Engineer: A leucine on one of the target's helices meets the nanobody's framework, CDR2 and CDR3 all at once. The target is a pentatricopeptide repeat-containing protein from flowering plants (Mesangiospermae), with this sequence: MGFLWEDDGCRCSPNTQPCMFLIKLFKRNEKVEMALQLWNDMVEKGFGSYILVSDVLFDLLCDMGKLVEAEKCFLQMVEKGQKPSNVSFRRIKVLMELAKKHDAIQNLSEKMAIFGSSIRAPESMDEKECSNSAS

The starting nanobody is: QVQLVESGGGLVQPGRSLRLSCAASGYVSSSAVVAWYRQAPGKQRELVASIFGDGLTVYADSVKGRFTISRDNGKNTVYLQMNSLKPEDTAVYYCNVVSRGYWGQGTQVTVSS

How do they fit together?

Analyst: The structures and binding effects here are all computed, and none is measured. Numbering is sequential along each chain, with no antibody scheme. That leucine is the target's Leu98, in a hydrophobic stretch with Leu95 and Ala99. The binder's CDR1 reaches the target's Glu30 and Met64, its CDR3 reaches Cys62 and Asp63, and its framework Asp61 forms a salt bridge with the target's Lys100.

Engineer: What does S99F in CDR3 do?

Analyst: The variant is predicted to bind more tightly and becomes the best design so far. The binder's Ser99 touches the target's Cys62 and Asp63 and hydrogen-bonds to the latter. Phenylalanine gives up those bonds but keeps both neighbours and extends to Arg91, Val94 and Leu95. Covering that largely nonpolar surface probably outweighs the lost bonds. The target's Leu95 also trades contact with the binder's Val33 for contact with Phe52.

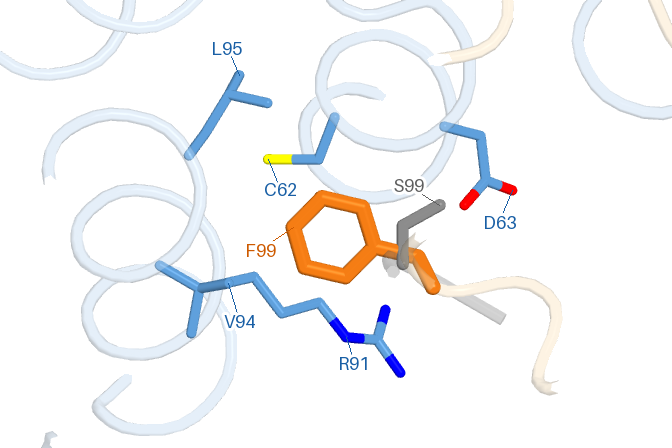
S99F is shown with the old side chain in gray, the new one in orange, and target residues Cys62, Asp63, Arg91, Val94 and Leu95 in blue. Throughout, dashed lines are the polar contacts of just the one model drawn; the discussion ignores those that don't recur across predictions.

Engineer: With Phe99 in place, what about F52Y in CDR2?

Analyst: Predicted binding is weaker, so Phe52 stays. Its ring lies against the target's Leu95, Leu98 and Ala99. Tyrosine retains these, adds Gly65, and hydrogen-bonds to the backbone of Leu95 and Ala99, while the binder's Ser29 gains a bond to the target's Glu30. These added contacts do not explain the decline.

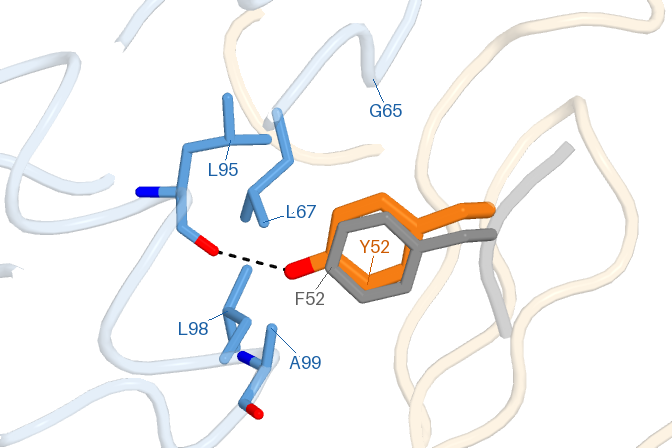
F52Y is shown with target residues Gly65, Leu67, Leu95, Leu98 and Ala99.

Engineer: And V33N in CDR1?

Analyst: This is expected to be a much weaker binder, and it has no reliable modelled placement. The binder's Val33 only grazes the target's Asp63, Gly65, Leu95 and Leu98. A polar amide may be costly beside those leucines, or valine may help shape the binder itself.

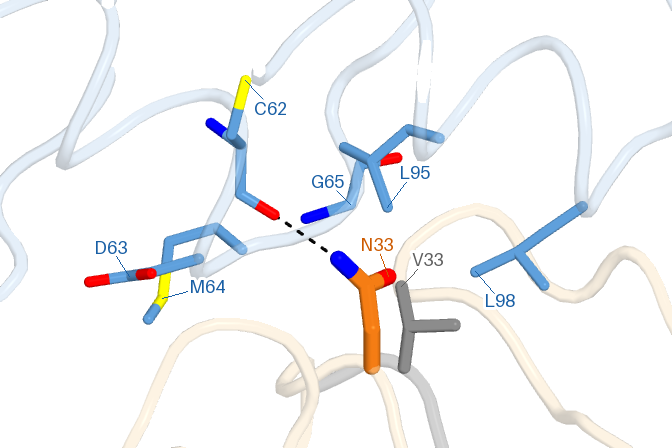
V33N is shown with target residues Cys62, Asp63, Met64, Gly65, Leu95 and Leu98.

Engineer: How does Y59G in CDR2 fare?

Analyst: Predicted affinity is about the same, and Tyr59 is retained. This position hydrogen-bonds to the target's Lys100 through its own backbone, which glycine can do too.

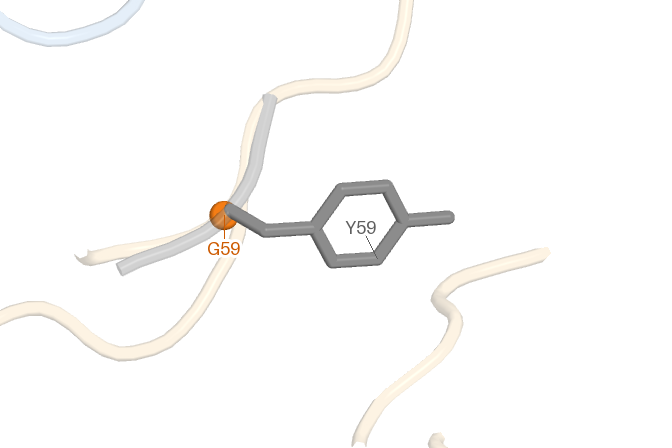
Y59G is shown, with no target residue near enough to draw.

Engineer: What if F52N, Y59L and F99M come together?

Analyst: Predicted binding is far weaker, and the arrangement of the complex becomes uncertain. The variant removes both rings that cover the target's Leu95, a plausible cause, but no single substitution can be blamed.

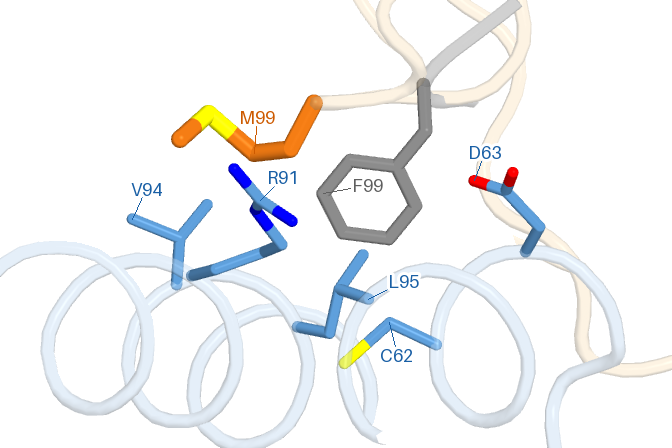
F99M is shown with target residues Cys62, Asp63, Arg91, Val94 and Leu95.

Engineer: What does S31N in CDR1 change?

Analyst: Predicted affinity is essentially unchanged, so it is not adopted. Serine and asparagine both rest against the target's Met64, and the amide adds no new interaction.

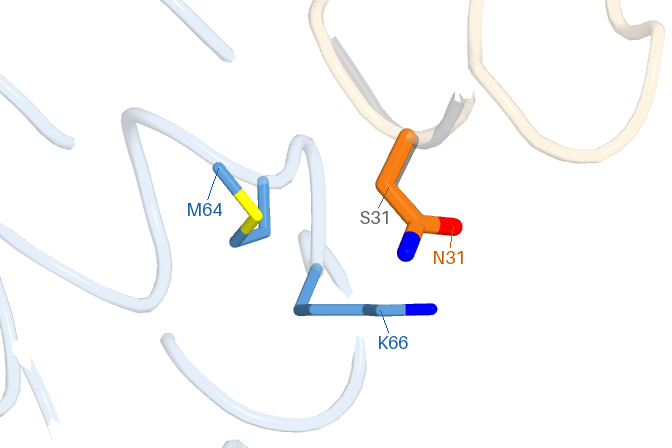
S31N is shown with target residues Met64 and Lys66.

Engineer: And S29L, in the same loop?

Analyst: That variant is predicted to bind more weakly. The binder's Ser29 touches the target's Met64, whereas leucine finds no lasting partner. The binder's Tyr27 also loses its hydrogen bond and packing with the target's Glu30, suggesting that the extra bulk displaces the loop.

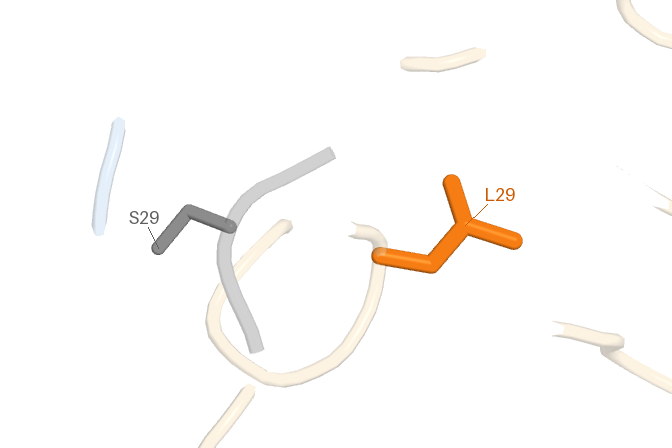
S29L is shown with the old binder laid onto the new pose and no target residue near enough to draw.

Engineer: What about combining S31N, F52Y and D54S?

Analyst: Predicted affinity is higher, and all three carry forward in the best design so far. The binder's Asn31 still touches the target's Met64. Tyr52 keeps the phenylalanine's contacts, again adds Gly65 and the backbone bonds to Leu95 and Ala99, and now reaches Leu67 too. Position 54 in CDR2 has no stable contact as either aspartate or serine. Neither S31N nor F52Y helps alone, and D54S has no separate test, so the gain belongs to the combination.

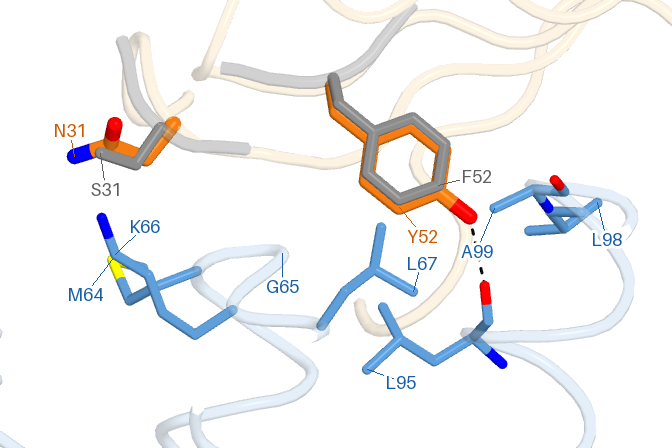
F52Y and S31N are shown with target residues Met64, Gly65, Lys66, Leu67, Leu95, Leu98 and Ala99.

Engineer: From there, what does Y52L do?

Analyst: Predicted affinity is much lower. Of the tyrosine's target partners, leucine keeps only Leu95, and the backbone hydrogen bonds disappear. The binder's Ser50 gains contact with the target's Leu98, without making up the difference. Hydrophobicity alone seems insufficient without the ring's reach.

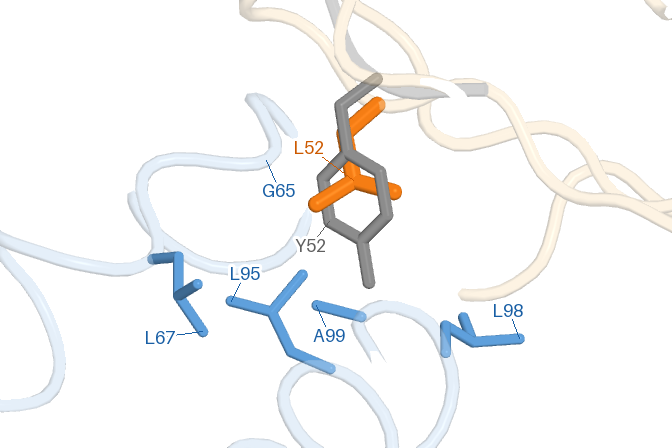
Y52L is shown with target residues Gly65, Leu67, Leu95, Leu98 and Ala99.

Engineer: How about S29W?

Analyst: It is expected to be a far weaker binder. As with leucine, the contact with the target's Met64 vanishes and the binder's Tyr27 lets go of Glu30. Both results suggest that this part of CDR1 accommodates bulky side chains poorly.

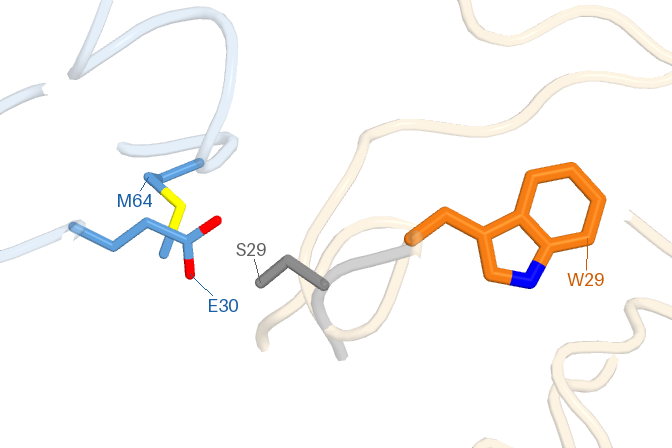
S29W is shown with target residues Glu30 and Met64.

Engineer: What does Y59G do in the current background?

Analyst: Here predicted binding is stronger, and Gly59 joins the best design so far. The backbone bond to the target's Lys100 persists, while the binder's Val58 loses contact with the target's Leu98. That does not account for the gain. Glycine might let the altered CDR2 settle differently, since the same substitution is neutral in the earlier background.

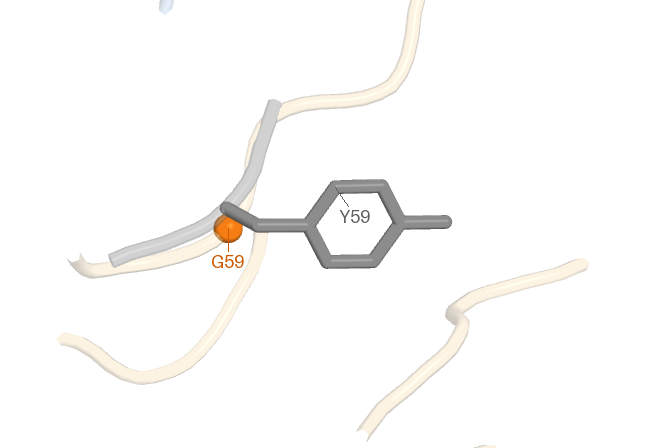
Y59G is shown, with no target residue close enough to appear.

Engineer: And Y52H?

Analyst: The variant is predicted to bind much more weakly, with no dependable binding geometry. Histidine is aromatic but shorter and more polar. It probably cannot both cover the target's leucines and reach the backbone of Leu95 and Ala99 as tyrosine does.

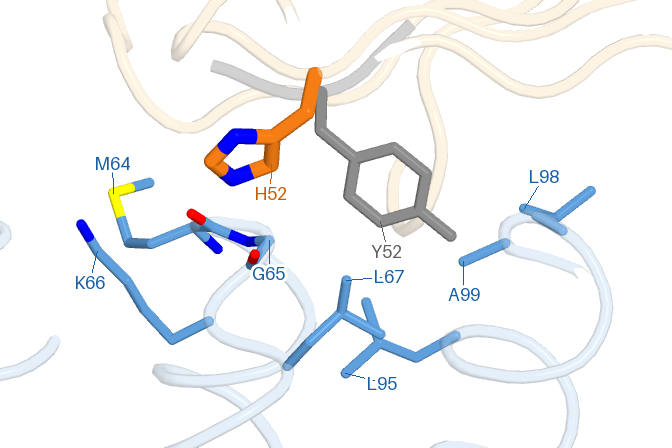
Y52H is shown laid onto the earlier design's pose, with target residues Met64, Gly65, Lys66, Leu67, Leu95, Leu98 and Ala99.

Engineer: What happens with V33Q, Y52L and V58N together?

Analyst: Predicted affinity is far lower, and the binder's position is unresolved. Y52L is already costly alone. The other substitutions put amides in place of Val33, near the target's leucines, and Val58, which lies against the target's Ala99 and Lys100. Their separate effects are unknown.

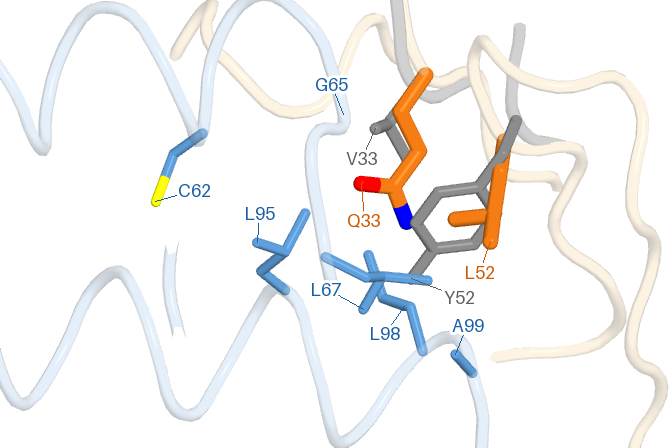
Y52L and V33Q are shown laid onto the earlier design's pose, with target residues Cys62, Gly65, Leu67, Leu95, Leu98 and Ala99.

Engineer: What about F99A?

Analyst: Predicted binding is much weaker, and no trustworthy complex emerges. A methyl group presumably cannot span the target's Cys62, Asp63, Arg91, Val94 and Leu95 as the ring does, and it lacks the original serine's hydrogen-bonding hydroxyl.

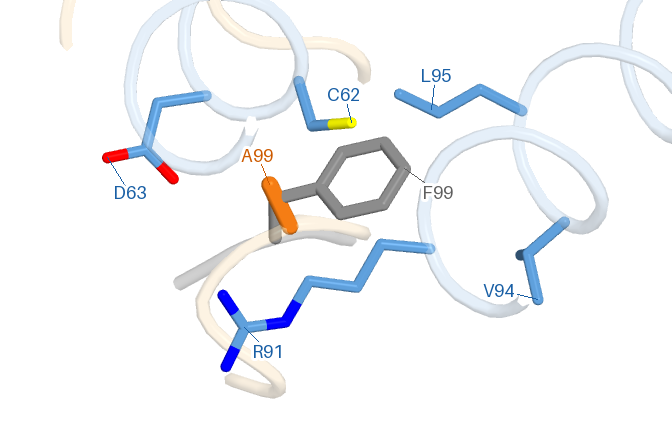
F99A is shown with target residues Cys62, Asp63, Arg91, Val94 and Leu95.

Engineer: And A32G, L56F and F99L as a set?

Analyst: The result is expected to be a much weaker binder. The binder's Leu99 keeps only the target's Arg91 and Leu95. Position 32 in CDR1 skims Asp63 either way, and Phe56 in CDR2 rests on the target's Ala99, which leucine only brushes. The binder's Val33 gains Leu95, but Tyr27 loses packing with Glu30, and both Ser50's hydrogen bond and Tyr52's contact with the target's Leu98 disappear. The smaller side chain at 99 may contribute, though its effect is not isolated.

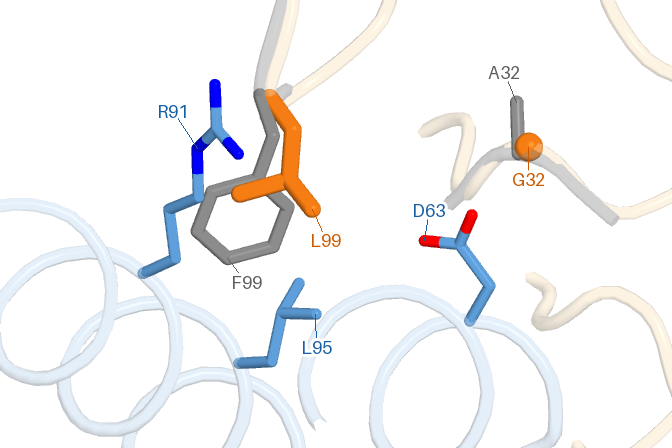
F99L and A32G are shown with the old binder laid onto the new pose, beside target residues Asp63, Arg91 and Leu95.

Engineer: What does S50A in CDR2 do?

Analyst: Predicted affinity is much lower. The binder's Ser50 hydrogen-bonds to the backbone of the target's Leu98, while alanine has no persistent contact. A new bond from the binder's Ser29 to the target's Glu30 does not compensate, so that small hydroxyl appears to be an important anchor.

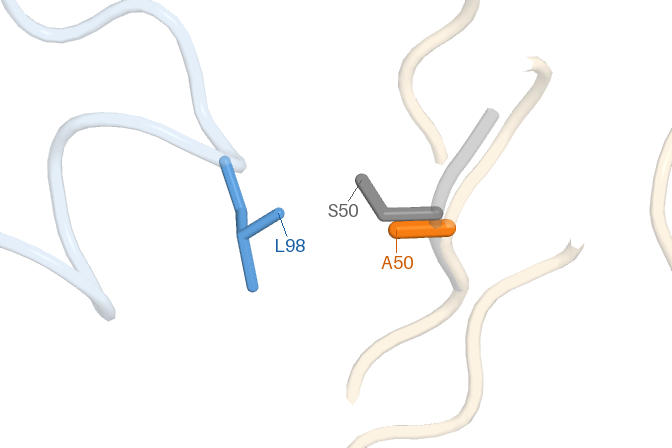
S50A is shown with target residue Leu98.

Engineer: Which design comes out best overall?

Analyst: The one carrying S31N, F52Y, D54S, Y59G and S99F. It is predicted to bind far more tightly than the start, with a confidently modelled interface. Its sequence is: QVQLVESGGGLVQPGRSLRLSCAASGYVSSNAVVAWYRQAPGKQRELVASIYGSGLTVGADSVKGRFTISRDNGKNTVYLQMNSLKPEDTAVYYCNVVFRGYWGQGTQVTVSS

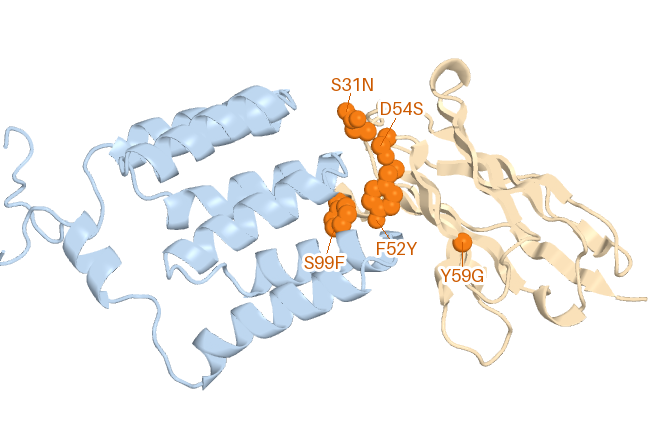
The whole final complex is shown with the target in pale blue, the binder in pale orange, and side chains that differ from the start as orange spheres.

Engineer: So what does this target want from a binder?

Analyst: The predictions favor aromatic rings on either side of the target's Leu95. Phenylalanine at binder position 99 spans the surface from Cys62 to Val94. Tyrosine at 52, when accompanied by Asn31 and Ser54, covers the leucines and bonds to the target's backbone. Serine at 50 anchors the target's Leu98, which the binder's Leu47 and Val98 also contact.

Around this core, the binder's Tyr27 bonds to the target's Glu30, its Arg100 forms salt bridges with Glu30 and Asp63, and its Asp61 pairs with the target's Lys100, though none of these is tested by substitution. Position 59 contributes through its backbone, and glycine is favored there in the final background. The predictions argue against bulk at 29, asparagine in place of Val33, losing the hydroxyl at 50, leucine or histidine at 52, and giving up the ring at 99.